Changing a nanobody against TOM34, round by round

The target was the mitochondrial import receptor subunit TOM34: MASKLPDSVEGLRAIGNQSFRKGQYAEASALYCGALRLLQVRGSSDPEEESVLYSNEAACHLKDGKCTDCIKDCTSVLALVPFSMKPLLRRASAYEALEKYPRAYVDYKTVLQIDNSVASALKGINRMTRALMDSLGPEWRLKLRSIPVVPVSDQKRWNSLPSENKETTKNKSNETTKSTVPSAGDVE

The starting nanobody, numbered sequentially and not by an antibody scheme, was: QVQLQESGGGLVQPGGSLRLSCAASGRTFSIPLASWFRQAPGKEREFVAVALYATGKTFYADSVQGRFTVSRDDAKNTVYLQMNSLKPEDTAVYYCAILAKPPGGPPELYWGQGTQVTVSA

The predicted pose of the binder on its target:
């Protein structure tokens, strides 16, 4: 018998945070999703709270190796709060695990453009440099040079990259990869 | 706390120019990123331009590339958007968005209240 859950966004978030810190990521994700649903049902316009819930859910998905779901949540955060560091790092990690190296490179690079001392982004850029050399050849920097660093949709730019077309059409929403997932950070 | 004030909007004919300003006030130690977004009636807010402190690089939405120029004057804590060759589809409320990093704290994004730009024949 499960205990009675609170009927407030703050209460669901608080219990979700407790579950996350216990390593119960699927349970935490369900609680954050419930809080998001409650915001939707009430018609509440609270972009700050909504972005926190998406960010927490993304952390759960990354820890569970659900990379496509992590990417969706991080993209939702970045639409609400552009240039947020944790979502950028998590999305970069998820793109990298899915072998979407150009997209991972751009997200790691965006972090470094904001704060050039972030160690995980520096390490990520080094890994992406090797991966892009292997996939696009020695002129890979030129092929990516015109792609701007932006926090929003870039569908048009990515459709012009040959490797992205192959990766995009595979639909890897249920793929789990554990060996390349760095720390998701704590929830808020 | 950082507060942003946009100015320089107004009514202009197609093909005309405007220069928007965004003055940041309050206590800041660094502004690693300064940007502009816009929101037309009935549409979602969209990215326009960004200026990065560390590299000096600027980036633009495809729809404004070559017509708009973002710049910054860090001594005045002010960000500018020069808008040339304006079109009716540029009509929107323009918002300044600044990523400010206080000493010892994480960067936080701050928004201005917006300035109206109307491009009408």
């Amino acid at each position: 018998m499960a205990s009675k859950l609170p009927d407030s966004v703050e209460g669901l978030r608080a219990i979700g945070n407790q579950s996350f810190r216990k390593g119960q990521y699927a349970e935490a994700s369900a609680l954050y999703c419930g809080a998001l649903r409650l915001l939707q049902v009430r018609g509440s316009s609270d972009p700050e709270e909504e972005s926190v819930l998406y960010s927490n859910e993304a952390a759960c998905h990354l820890k569970d190796g659900k990379c496509t779901d992590c990417i969706k949540d991080c993209t939702s955060v970045l639409a609400l709060v552009p240039f947020s560091m944790k979502p950028l790092l998590r999305r970069a990690s998820a793109y990298e695990a899915l072998e979407k190296y150009p997209r991972a490179y751009v997200d790691y690079k965006t972090v470094l453009q904001i704060d050039n001392s972030v160690a995980s982004a520096l390490k990520g850029i080094n890994r992406m440099t090797r991966a892009l050399m292997d996939s696009l050849g020695p002129e890979w920097r030129l092929k990516l040079r015109s792609i701007p660093v932006v926090p929003v949709s870039d569908q048009k730019r990515w459709n012009s990259l040959p490797s992205e077309n192959k990766e995009t059409t595979k639909n890897k929403s249920n793929e789990t990869t554990k060996s390349t997932v760095p720390s998701a950070g704590d929830v808020e | 706390q950082v507060q942003l004030q946009e100015s320089g909007g107004g009514l202009v004919q197609p093909g005309g120019s405007l220069r928007l300003s965004c003055a940041a006030s309050g206590r800041t130690f660094s502004i690693p990123l300064a940007s502009w977004f816009r929101q037309a009636p009935g549409k979602e807010r969209e990215f326009v331009a960004v200026a990065l402190y560390a590299t000096g690089k600027t980036f633009y939405a495809d729809s404004v590339q070559g017509r708009f120029t973002v710049s910054r004057d860090d001594a005045k804590n002010t960000v500018y958007l020069q808008m040339n060759s304006l079109k009716p589809e540029d009509t929107a409320v323009y918002y300044c968005a600044i990523l400010a990093k206080p000493p010892g704290g994480p960067p936080e994004l701050y928004w201005g209240q917006g300035t109206q730009v109307t491009v009408s024949a």

All structures and binding outcomes described here were computed, not measured.

In round 1, the binder took on L33→Y + L52→Y, and the predicted result was a large loss of binding. Its L33, in CDR1, had rested against target F83 and I114, and its L52, in CDR2, against target Q113. The variant could not be placed reliably on the target. A bulkier ring may have crowded the interface, but the round did not separate the two changes.

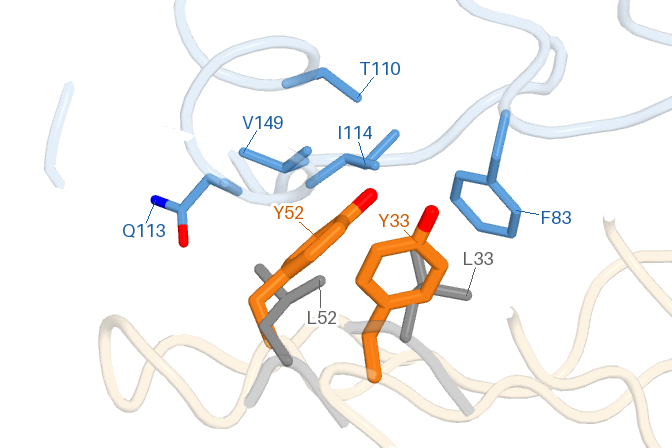
L33→Y + L52→Y is laid onto the earlier pose, with old side chains gray, new ones orange and target residues, including F83, Q113 and I114, blue. These views use one predicted model apiece and draw its polar contacts as dashes; some don't hold up in repeat predictions, and the text doesn't count them.

According to the prediction, the L99→F variant of round 2 bound far worse than the running best, still the starting design. Binder L99, in CDR3, had touched target I114, whereas phenylalanine gave no dependable model of the complex. Both side chains are hydrophobic, so size or shape was the likelier problem.

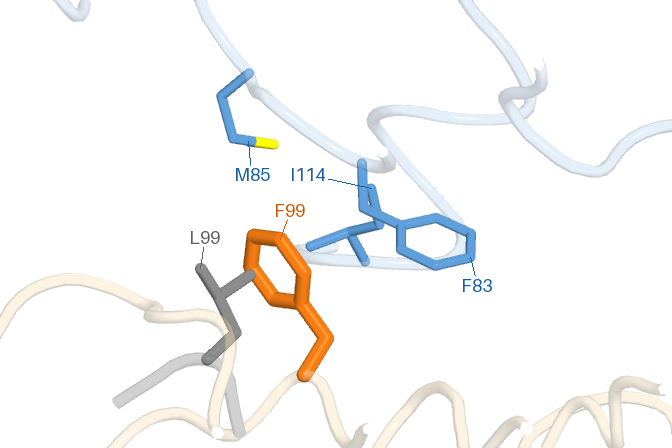
L99→F is shown beside target F83, M85 and I114.

Versus the running best, L99→N + L109→M in round 3 was predicted to bind worse. These CDR3 leucines had made nonpolar contacts, L99 with target I114 and L109 with target V81 and P82. The variant's placement was uncertain, so neither the polar asparagine nor the flexible methionine could be singled out.

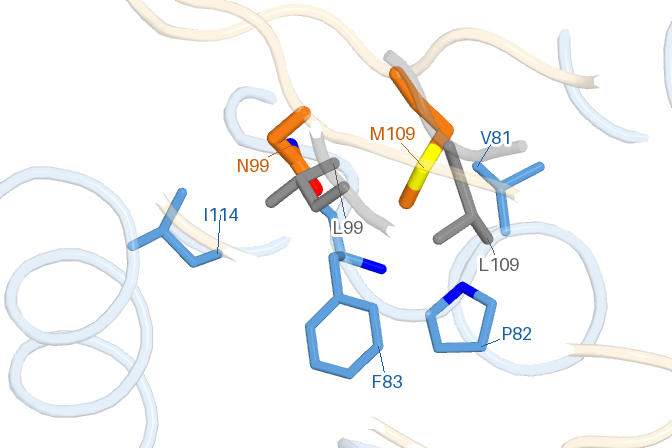
L99→N + L109→M is shown with target V81, P82, F83 and I114.

Round 4 introduced L33→P + S35→H, and the computed result was a steep drop in binding. Binder L33 had covered target F83 and I114, while nearby S35 only grazed F83. No trustworthy pose emerged. Proline may have distorted CDR1, or histidine may have needed more room than serine.

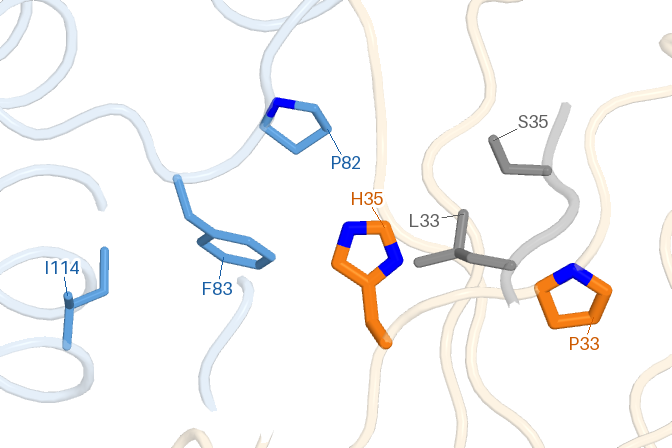
L33→P + S35→H appears with target P82, F83 and I114.

In round 5, the P32→N variant was predicted to bind better than the running best, and it was carried forward. This CDR1 position only brushed target I114 before and after, and binder L99 lost its packing against that residue, so the contacts did not explain the gain. Removing proline may have let the loop settle more comfortably.

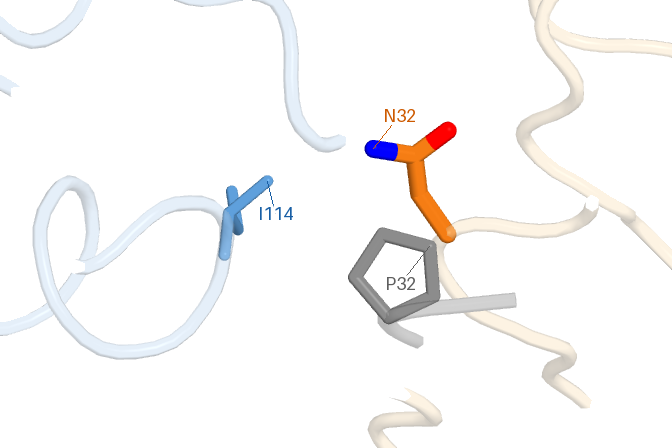
P32→N is shown next to target I114.

Against the new running best, V50→M + L52→N in round 6 had far weaker predicted binding. In CDR2, V50 had leaned on target F83 and L52 on target Q113. The variant found no convincing position, perhaps because methionine was too long or asparagine offered too little nonpolar surface.

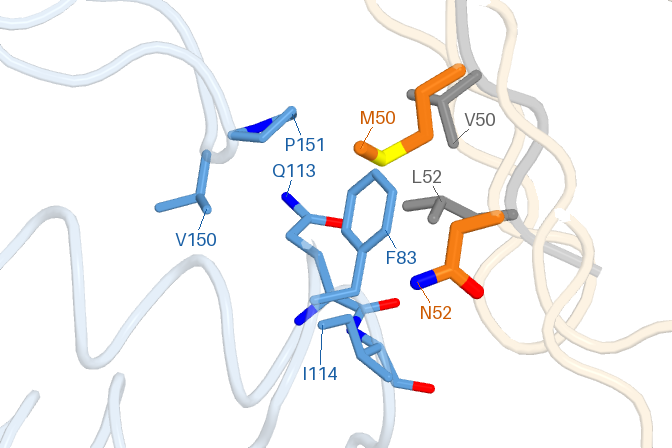
V50→M + L52→N is laid onto the earlier pose near target F83, Q113 and I114.

When the binder took on S35→L in round 7, the modelled result was a large loss of binding. Its small serine had by now nestled against target F83, and with leucine the complex could not be modelled reliably. Together with the earlier histidine variant, this suggested a space too tight for a large side chain.

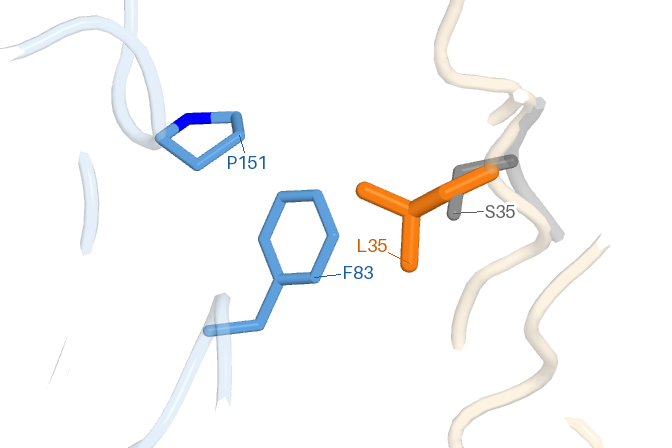
S35→L is laid onto the earlier pose beside target F83 and P151.

According to the prediction, the N32→S + L109→V variant of round 8 bound much worse than the running best. Binder N32 had scarcely reached target I114, while L109 had lain against target V81 and P82. The shorter valine may have fitted that patch poorly, but with two changes and no reliable pose, the cause stayed open.

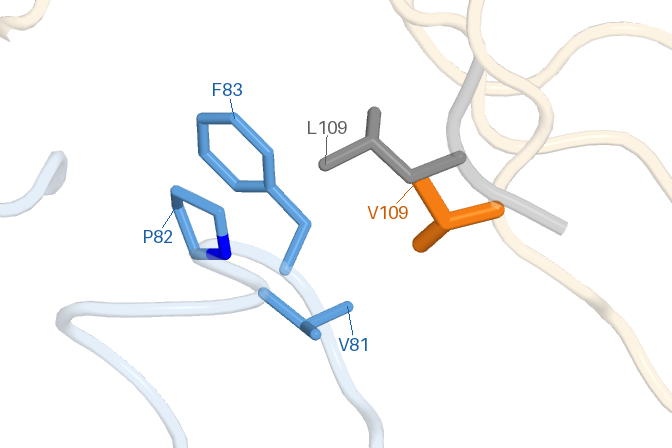
L109→V is shown with target V81, P82 and F83.

Versus the running best, L52→Y + P106→Q in round 9 was predicted to bind better, and both changes were kept. Where leucine had reached only target Q113, tyrosine also met F83 and I114 and hydrogen-bonded to the backbone of V149. Binder T55 gained a hydrogen bond to target Q113. Position 106, in CDR3, made no lasting contact in either form, so the ring was the more plausible contributor, though it was not tested alone. This also cast suspicion on L33→Y in round 1.

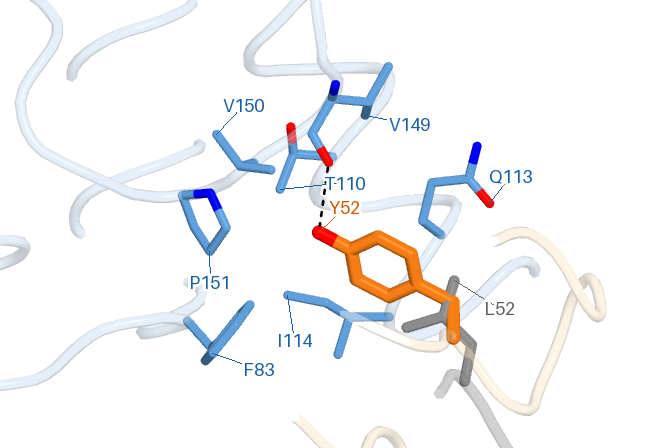
L52→Y is shown among target residues including F83, Q113, I114 and V149.

Round 10 introduced Y52→N, and the predicted result was a sharp loss of binding. The change removed the ring that had bridged target F83, Q113, I114 and V149, leaving no credible pose. Asparagine can form hydrogen bonds too, but it probably lacked the reach and nonpolar surface this site needed.

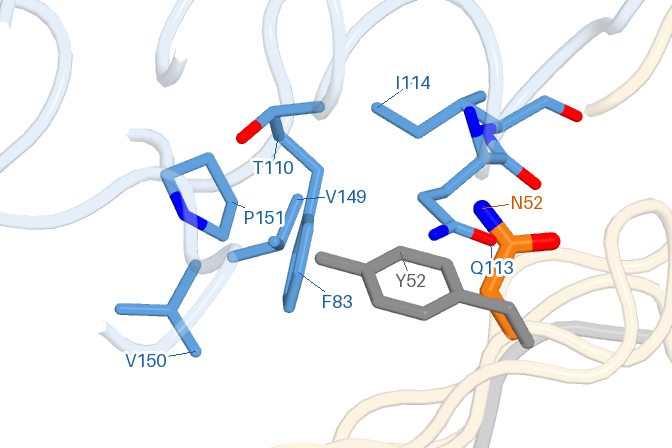
Y52→N is laid onto the earlier pose near target F83, Q113, I114 and V149.

In round 11, the T55→R + F59→S variant was computed to bind worse than the running best. In CDR2, T55 had touched and hydrogen-bonded to target Q113. Arginine gave that up and brought a positive charge near target K109, where repulsion was likely. Binder F59 had packed against target P148 and V149, which serine hardly reached.

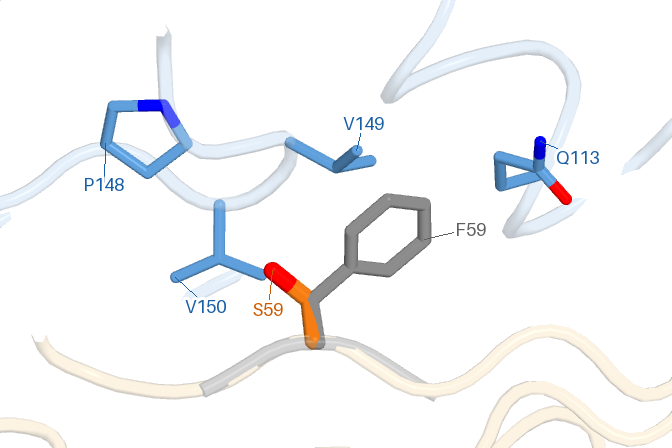
F59→S is shown with target Q113, P148, V149 and V150.

Compared with the running best, T55→W in round 12 was predicted to bind far worse. It removed the threonine that had bonded to target Q113, and the binder's placement became uncertain. Like arginine, tryptophan is large, which suggested that this position suited a small polar residue.

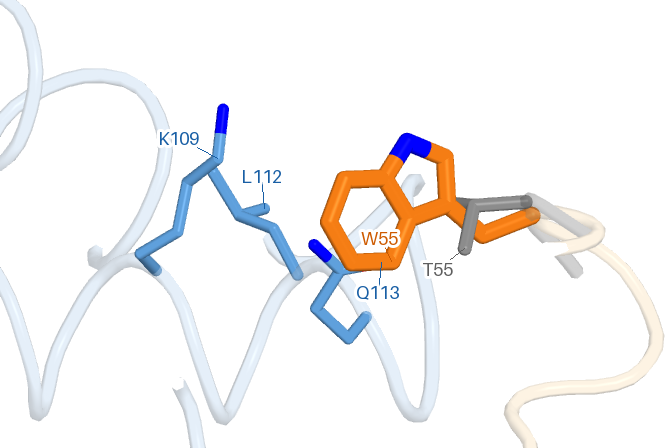
T55→W is laid onto the earlier pose beside target K109, L112 and Q113.

In round 13, the binder took on Y52→F + F59→P, and the predicted result was improved binding, making this the running best. Binder F52 lost the tyrosine's hydrogen bond but packed against target V149 as well as F83, Q113 and I114, so the hydroxyl appeared dispensable. Binder P59 only skimmed target V149, suggesting that the lost F59 ring had not been the main trouble in round 11. The contacts did not reveal which change brought the gain.

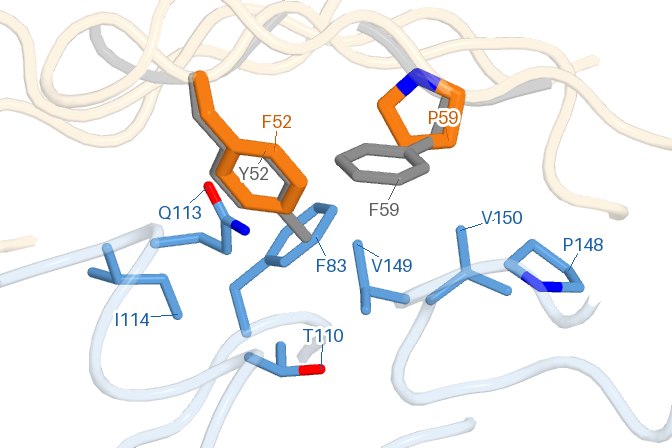
Y52→F + F59→P is shown with target F83, Q113, I114, P148 and V149.

According to the prediction, the F52→S + L99→P variant of round 14 bound far worse than the running best. Serine removed the binder's ring from target F83, Q113, I114 and V149, while proline replaced a leucine in only faint contact with F83 and I114. No dependable pose remained. Losing the ring echoed round 10, although proline may also have disturbed CDR3.

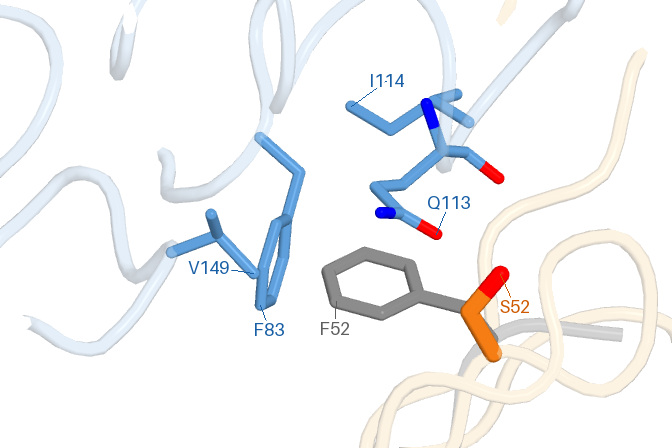
F52→S is laid onto the earlier pose near target F83, Q113, I114 and V149.

Versus the running best, V50→I + L109→I in round 15 had much poorer computed binding. Binder I50 still met target F83, and I109 kept target P82 while adding F83, but binder F52 lost its packing on F83. Even these conservative changes may have crowded the target's ring and displaced a useful contact.

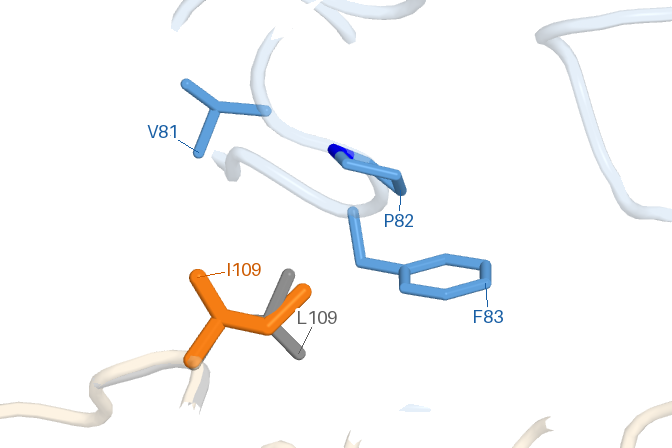
L109→I appears beside target V81, P82 and F83.

Round 16 introduced N32→K, and predicted binding was about the same, so the running best was retained. Binder N32 had by then formed a hydrogen bond to the backbone of target I114, which lysine only grazed. That bond apparently contributed little.

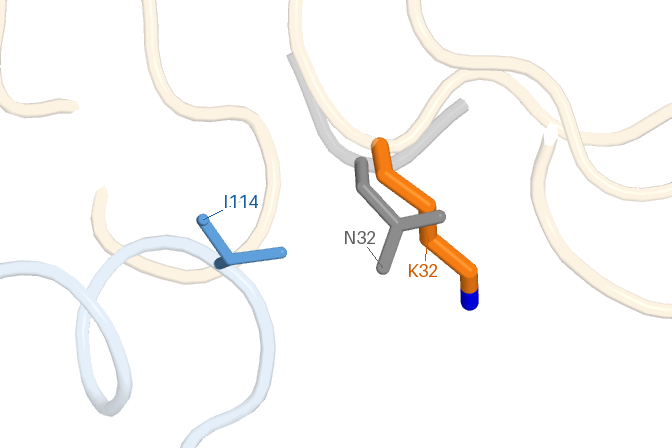
N32→K is shown next to target I114.

The best design overall came from round 13. It carried P32→N + L52→F + F59→P + P106→Q relative to the start, had a confidently modelled interface and was predicted to bind far better.

Its sequence was: QVQLQESGGGLVQPGGSLRLSCAASGRTFSINLASWFRQAPGKEREFVAVAFYATGKTPYADSVQGRFTVSRDDAKNTVYLQMNSLKPEDTAVYYCAILAKPPGGQPELYWGQGTQVTVSA

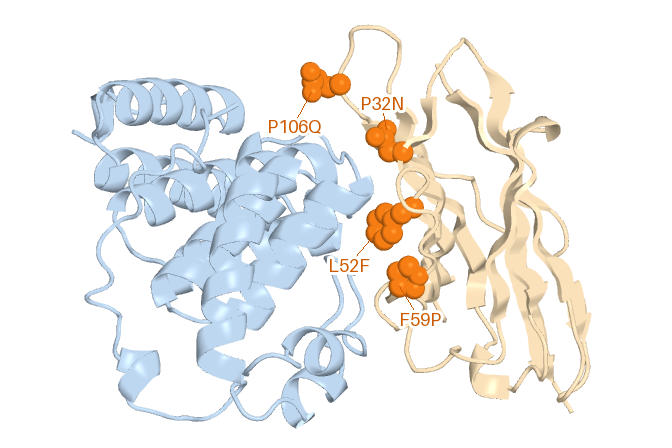
The final complex is shown with the target pale blue, the binder pale orange and side chains that differ from the start as orange spheres.

The predictions favored a closely fitted, mostly nonpolar surface around target P82, F83 and I114. Binder L33, S35, V50 and L109 supplied it, along with framework F37 and W111. An aromatic ring at binder position 52 extended it to target Q113 and V149, and a small hydrogen-bonding residue at 55 suited Q113. Binder position 32 accepted asparagine or lysine in place of proline, and 59 did not need a ring. Three other framework contacts went untested: F47 against target V150, a hydrogen bond from R45 to the backbone of target A79, and a salt bridge from D62 to target R157.

The predictions disfavored added bulk at binder positions 35, 55 and 99, and small polar residues at 52. On the weaker evidence of paired changes, they also argued against adding positive charge near target K109 and against replacing binder L33, V50 or L109, even with similar hydrophobic side chains.